A threonine in a loop of the target, Competence protein, stood out at the binding site because it offered both its side chain and its backbone for hydrogen bonding. The binder set against it was a 79-residue minibinder. No binding measurements entered this work, and every structure and outcome was a prediction.

Target sequence: MNDENAIIISNSTMMLEPCKHPSYYTKVIDSSGNHLYSCQTALQLIKKSCLTNVHTTYQGRRKAVQTNFNFKQNVPIPINHREYICAFPTESPSSPNCIWLFYNHIDDIEFFKQSKKATIHFSNGTTTTIHISPHKLKQQLLKAGYVLSRMNMQDSLQFKNLLLHLLP

Starting binder sequence: MRIKSYDTYINFLIYLYQYEIQQMKKNPSPESKEIIKEIIKELEELLKNQGGHKEEIKELLKEAKKVLKEIEEKEKKNQ

Predicted structure:
């Protein structure tokens, strides 16, 4: 069992999911297939990772994204754009149901319109299914991809190859 | 709009660092020293590589160094 200080968001982190457990708040899924459990909330983990990865605050990064990309709510957080670590929430970060996904690990998304579900195909070959409308998930993916693309000043090809039809 | 996307990245950094500096002046924290040191390092790197935003970056760098000096002086008094 990992102690609280052993769980750090890294370039292998794929997903943060709330869990209902008396001792743990967050299930952390990484690219090696490990499921790790943290006594910190997903938002606490995100906040900690901004300080440890890029030595700036979550609030500062959130406000900078809001202002410079003109996003209002559920803002993606570029935790370390040089390592391609950009996390985005599936709903309000204050919601107990909020899931955080890491853009660079998402290979494909399969939508189930009637059930408001999406199956996420991670680049390591694993999948997970979450309850989210296709519109909401596409919106969040577009925001995260745009932020990451602009901050790296790279060709938009990576953004295009993964989510070609998500541009408005 | 390639020039626009590059300006967006630099404006993001300028906004972020200005925000962090102002927050440190209002509400210093145990992390403030490490944050301001990183800001100084990043601003110095930007100056090496930027032509279009030099004056804004220089002003932020001056302010960041002043804040660091103030933090270090306060730490010496409390020790």

In the starting model, binder helix 1 supplied most of the interface. Toward one end, its T8, Y9 and F12 met a patch that included target F69, H81 and M151. Further along, binder Y15, L16 and Y19 lay against the target helix around G60 and A64, and binder E20 reached the loop threonine, T57. Helix 2 added a smaller edge at target L51 and H55. Each round placed a mutation in the reference, the best binder so far, beginning with this design.

Round 1 made E38M in helix 2, where the glutamate rested against target H55. The mutation left the design an equally good binder by prediction and was not kept. The methionine also lay on H55, and binder Y9 picked up a contact with target Q154. The negative charge at position 38 therefore seemed dispensable.

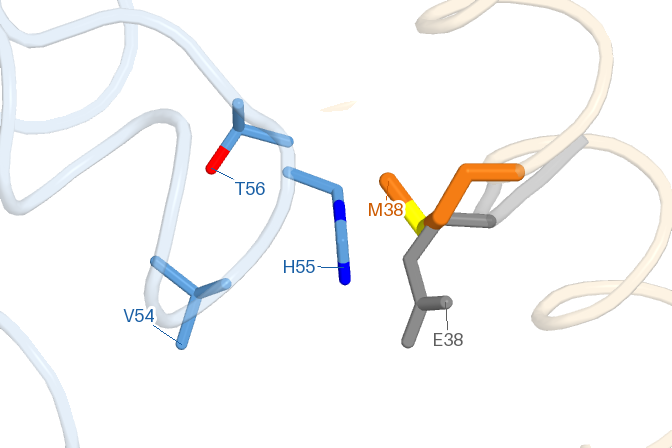
E38M is shown with the old side chain in gray, the new one in orange, and target V54, H55 and T56 in blue. Here and below, any dashes link polar atoms that lie close in one sampled model; a bond that most other predictions lack is treated as absent in the text.

Round 2 tried F12T in helix 1. The phenylalanine ring sat among target A64, V65, N68, P78 and M151. With F12T in place, predicted binding fell sharply, and the reference stood. The variant could not be placed reliably on the target, so no new contacts could be read. A small, polar threonine probably could not fill the mostly hydrophobic pocket that the ring had occupied.

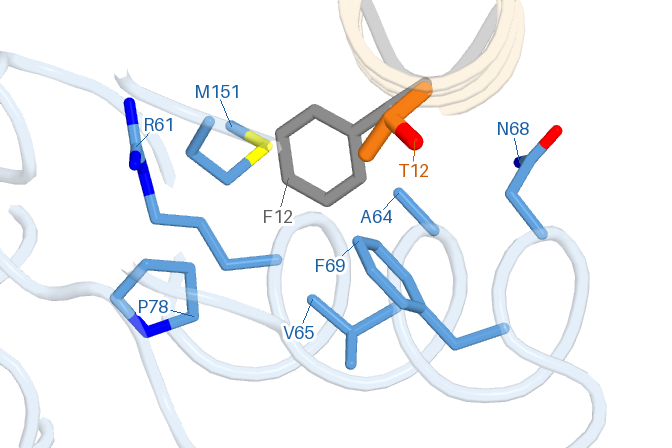
F12T is shown with target R61, A64, V65, N68, F69, P78 and M151.

Round 3 tested E20S, further along helix 1. The glutamate lay against target T56 and T57 and hydrogen-bonded to the backbone and side chain of T57. Carrying E20S, the modelled complex appeared far less stable than the reference, and the mutation was dropped. No dependable binding arrangement emerged. Serine can form hydrogen bonds, but it presumably lacked the reach and the carboxylate needed to engage this loop.

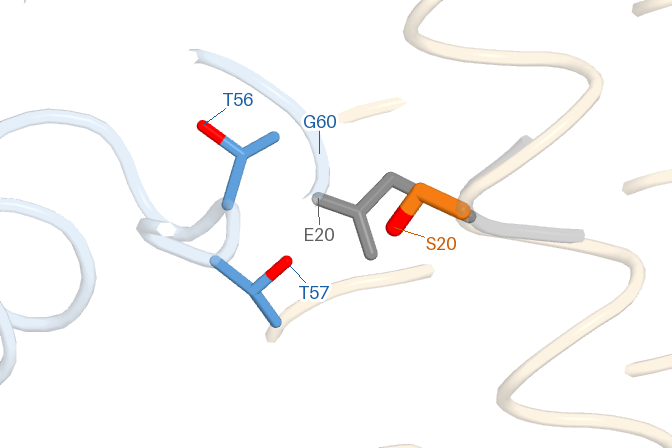
The E20S variant is laid onto the reference pose, beside target T56, T57 and G60.

Round 4 introduced I36A at a helix 2 position that had no consistent contact with the target. For the binder in complex, this was computed to be an affinity-enhancing change, and the variant became the reference. The alanine made no lasting target contact either. Elsewhere, binder Y6 gained a backbone hydrogen bond to target Q154, and binder Y9 settled against the same residue. Alanine favors helices and may have altered how the binder's own helices fitted together, but the contacts at position 36 did not explain the gain.

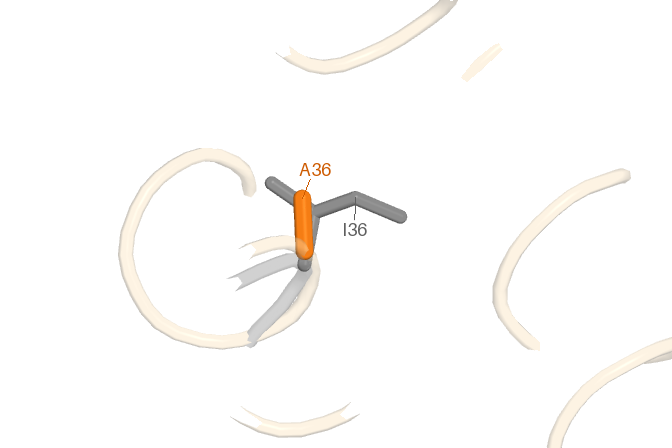
I36A is shown with the old binder laid onto the new pose and no target residue near enough to draw.

Round 5 made I3L in the binder's N-terminal loop, where the isoleucine had no regular partner on the target. Following I3L, the complex showed essentially unchanged predicted binding, so I3 stayed. Leucine found no regular partner either, as might be expected for an exchange of similar side chains outside the interface.

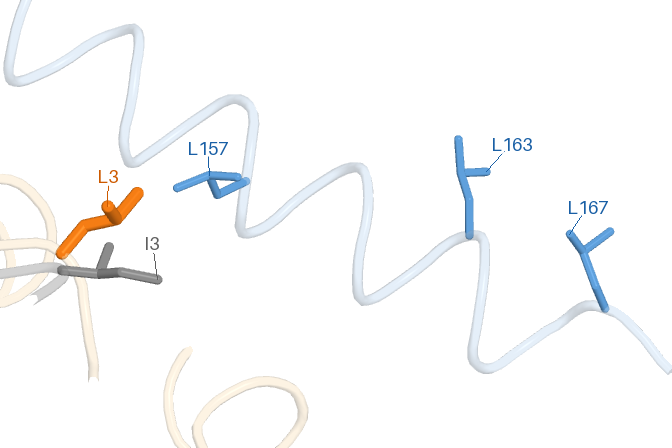
I3L is shown with target L157, L163 and L167.

Round 6 tried E20T, replacing the glutamate that touched target T56 and hydrogen-bonded to T57. E20T left the design a much weaker binder in the prediction and was discarded. As with serine, the model gave no trustworthy placement. Threonine's extra methyl group adds bulk without extending its hydroxyl, which supported the idea that length, charge or both mattered here.

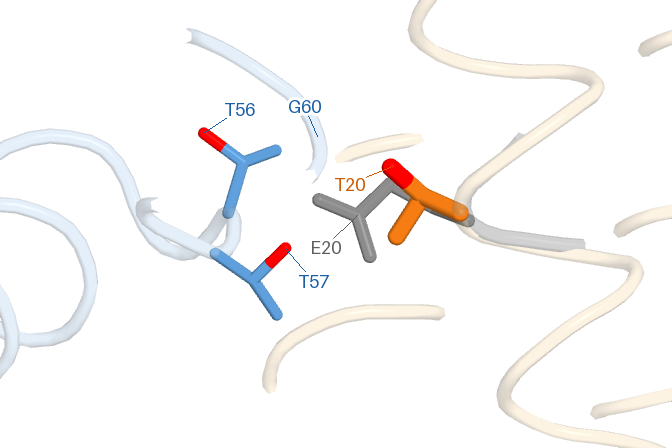
The E20T variant is overlaid on the reference pose, with target T56, T57 and G60.

Round 7 tested Y9L in helix 1. In the reference, the tyrosine lay against target H81, M151 and Q154, hydrogen-bonded to H81 and R82, and made a backbone hydrogen bond to Q154. With Y9L in place, computed binding stayed about level, and the tyrosine was retained. Leucine kept only the packing against H81. Binder T8 gained contact with target R150, while binder Y6 lost its bond to Q154 and binder F12 lost touch with target N68. The tyrosine's polar contacts apparently added little net benefit, perhaps because water could satisfy the same groups.

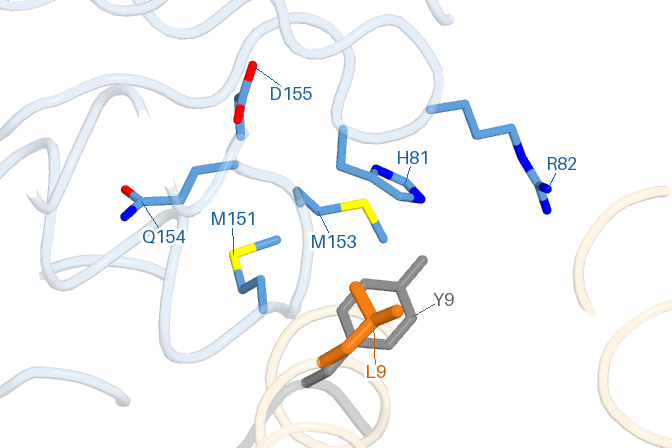
Y9L is shown with target H81, R82, M151, M153, Q154 and D155.

Round 8 placed Y6N in the loop before helix 1. This tyrosine leaned on target Q154 and made a backbone hydrogen bond to it. Carrying Y6N, the complex appeared more stable than the reference in the model, and I36A+Y6N became the new reference. The asparagine only grazed target R150 and M153. Binder T8 now met target R150, and binder F12 gained target R61 while losing N68. Binder Y9 gave up its hydrogen bond to target H81 and its contact with Q154. A smaller residue suited to turns may have let the start of the helix seat better, although no single contact accounted for the result.

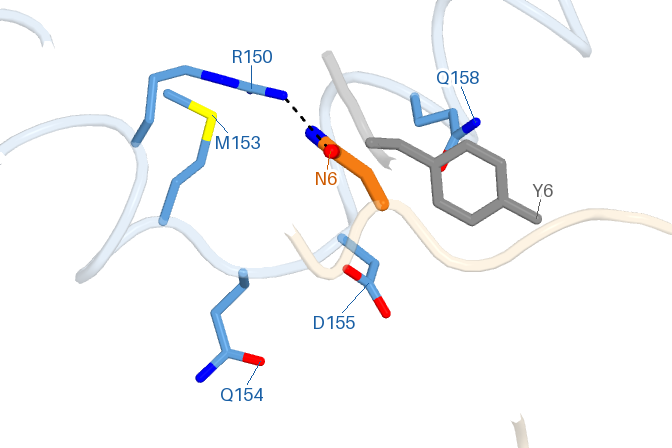
Y6N is shown with target R150, M153, Q154, D155 and Q158.

Round 9 made I35A in helix 2, where the isoleucine lightly brushed target L51, H55 and T57. For the bound design, this was predicted to be a strongly affinity-reducing change, and it was rejected. Alanine kept just a faint contact with H55, and the binder shifted on the target. Binder E31 lost target L51, binder F12 lost target R61, and binder L13 came against target H81. The isoleucine's bulk probably braced the binder in its orientation, a role that its light contacts understated.

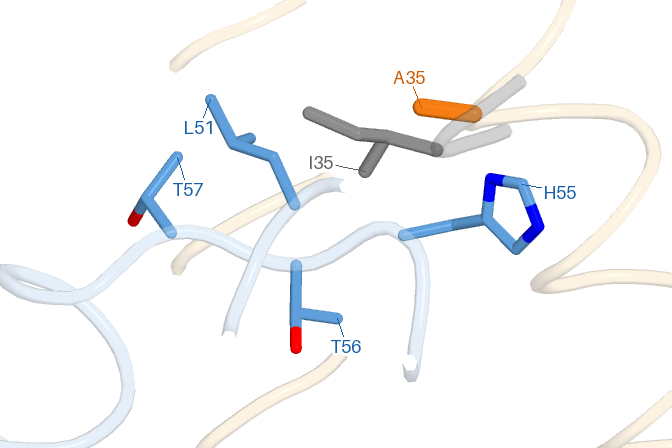
I35A is shown with target L51, H55, T56 and T57.

Round 10 tried Q23E at a helix 1 position with no persistent target contact. Following Q23E, the complex showed about the same modelled binding, and the reference held. The glutamate did not engage the target either, though binder L13 gained target H81 and binder F12 lost target R61. The added charge likely pointed into solvent.

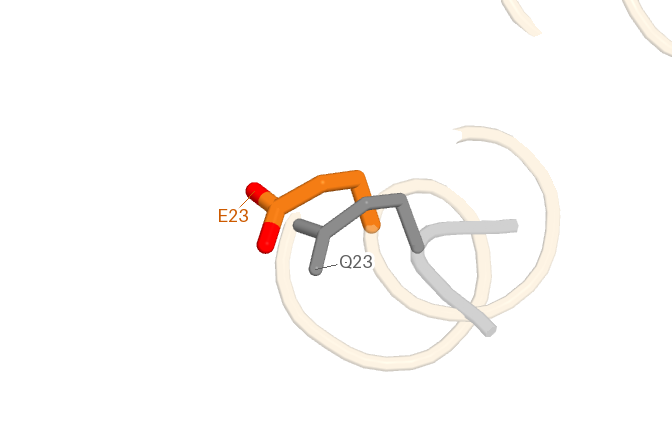
Q23E is shown with no target residue close enough to include.

Round 11 tested Y15S in helix 1. The tyrosine stretched across target K63, A64 and T67 and hydrogen-bonded to T67. Y15S left the design a stronger predicted binder, making I36A+Y6N+Y15S the reference. Serine kept the contact with A64, let go of K63 and T67, and formed a hydrogen bond to target N68. A hydroxyl held near the backbone seemed to suit this closely approaching target helix better than one at the tip of a large ring.

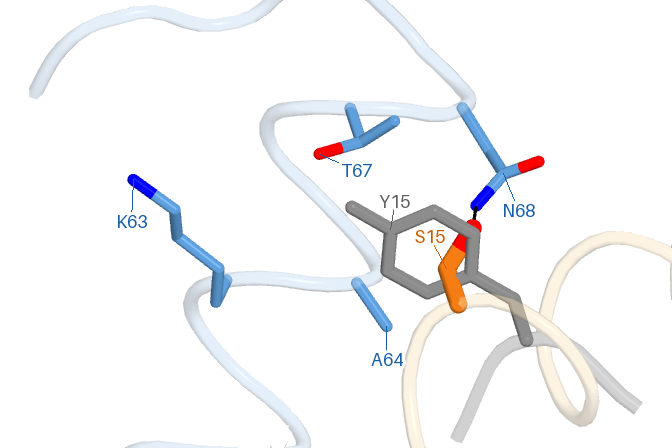
Y15S is shown with target K63, A64, T67 and N68.

Round 12 returned to the helix 2 glutamate lying on target H55, this time with E38Q. With the amide in place, predicted binding stayed roughly level, and E38 remained. Glutamine made the same contact. Since glutamate, methionine and glutamine all fared alike, H55 appeared to accept a long side chain whether or not it was charged.

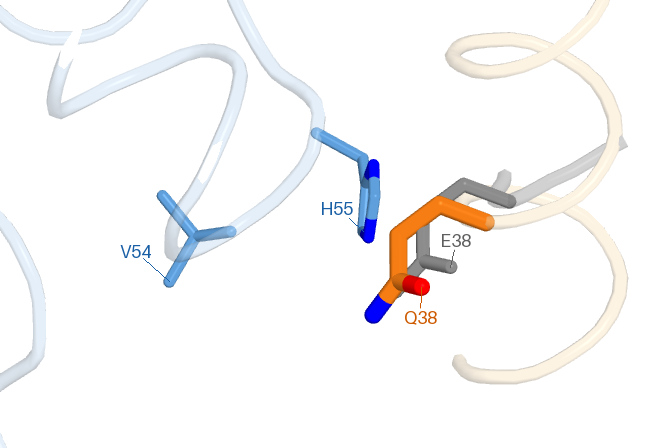
E38Q is shown with target V54 and H55.

Round 13 made Y19L in helix 1, where the ring covered target Q59, G60 and K63. Carrying Y19L, the computed complex appeared less stable than the reference, and the mutation was set aside. Leucine reached only K63. Glycine leaves an open, shallow spot on a helix, and a flat aromatic ring probably covered the one at G60 better than a shorter, branched side chain could.

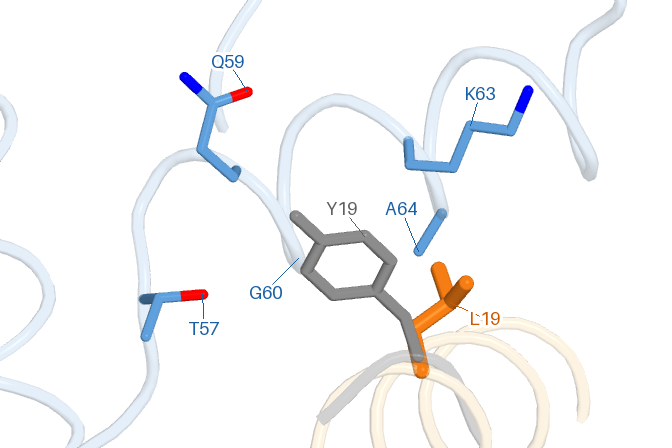
Y19L is shown with target T57, Q59, G60, K63 and A64.

Round 14 applied E20S to the I36A+Y6N+Y15S reference, in which the glutamate still touched target T56 and hydrogen-bonded to T57. In this complex, the mutation was a severely affinity-reducing change by prediction and was not adopted. Once again no reliable pose was found. The mutations accepted since round 3 evidently had not relieved the dependence on this glutamate.

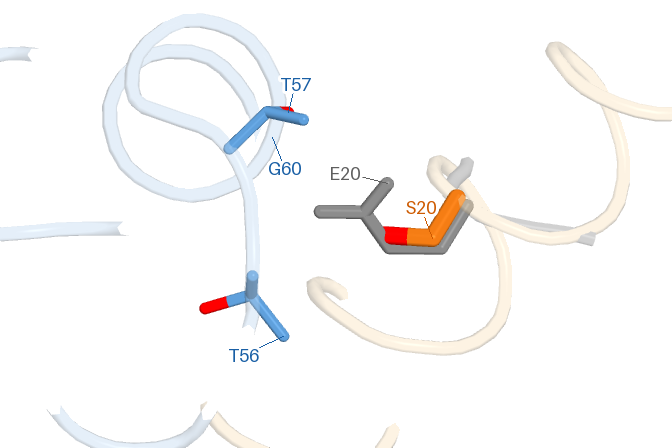
E20S is shown with target T56, T57 and G60.

Round 15 tried L16A in helix 1, where the leucine nestled against target T56, G60 and R61. Following L16A, the complex showed impaired binding in the model, so L16 was kept. Alanine only skimmed target G60 and A64, while binder Y17 came into contact with T56. That new contact apparently did not make up for the hydrophobic packing lost with the leucine.

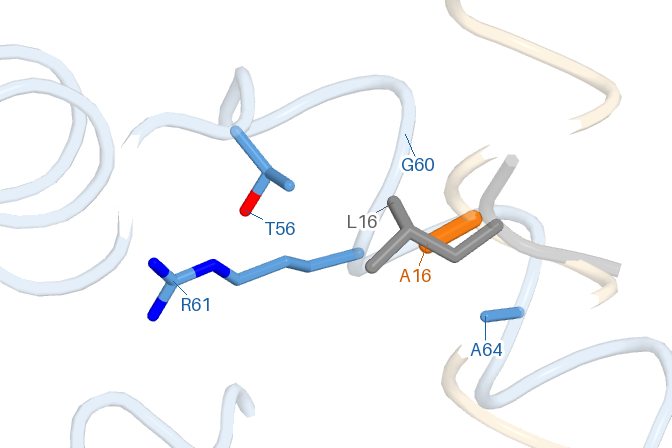
L16A is shown with target T56, G60, R61 and A64.

Round 16 tested N11M in helix 1, where the asparagine made marginal contact with target N68. N11M left the design about as good a binder in the prediction and was not carried forward. Methionine's contact with N68 was just as marginal, suggesting that this position on the rim gave a longer hydrophobic side chain little to bury itself against.

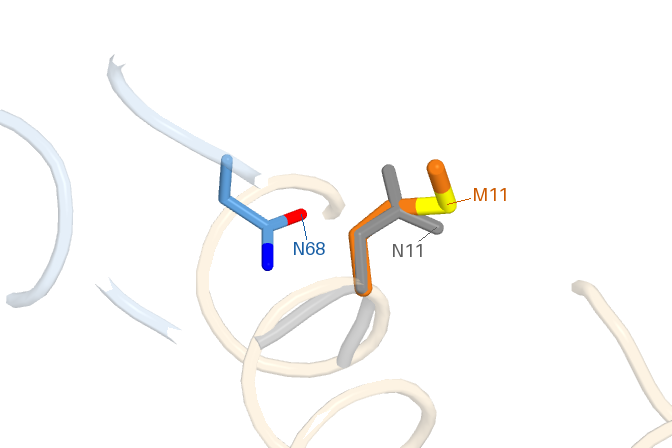
N11M is shown with target N68.

The best design overall was I36A+Y6N+Y15S. It was predicted to bind far better than the starting binder, and its interface was modelled with confidence. In the model of this design, binder N6 hydrogen-bonded to the backbone of target R150 and M153, and binder T8 both rested on and hydrogen-bonded to R150.

Final binder sequence: MRIKSNDTYINFLISLYQYEIQQMKKNPSPESKEIAKEIIKELEELLKNQGGHKEEIKELLKEAKKVLKEIEEKEKKNQ

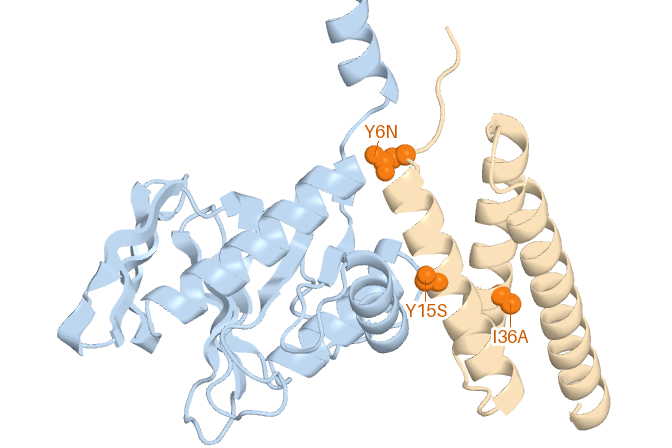
The whole final complex is shown with the target in pale blue, the binder in pale orange, and the side chains that differ from the start as orange spheres.

Taken together, the predictions favored an interface carried by one face of binder helix 1. They called for a large hydrophobic ring at position 12, in the pocket around target V65, P78 and M151, and a glutamate at 20 to hydrogen-bond with target T57. They also favored leucine at 16 and an aromatic ring at 19 to cover the surface around target G60, with a bulky hydrophobic residue at 35 apparently supporting the pose from helix 2. Smaller residues were preferred elsewhere in the binder: serine at 15 facing target N68, asparagine at 6 beside the target backbone, and alanine at 36 away from the interface. Binder positions 3, 9, 11, 23 and 38 tolerated the substitutions tried without a predicted gain. The changes to avoid, by these predictions, were above all short hydroxyl side chains at 12 or 20 and alanine at 35, followed by alanine at 16 and leucine at 19.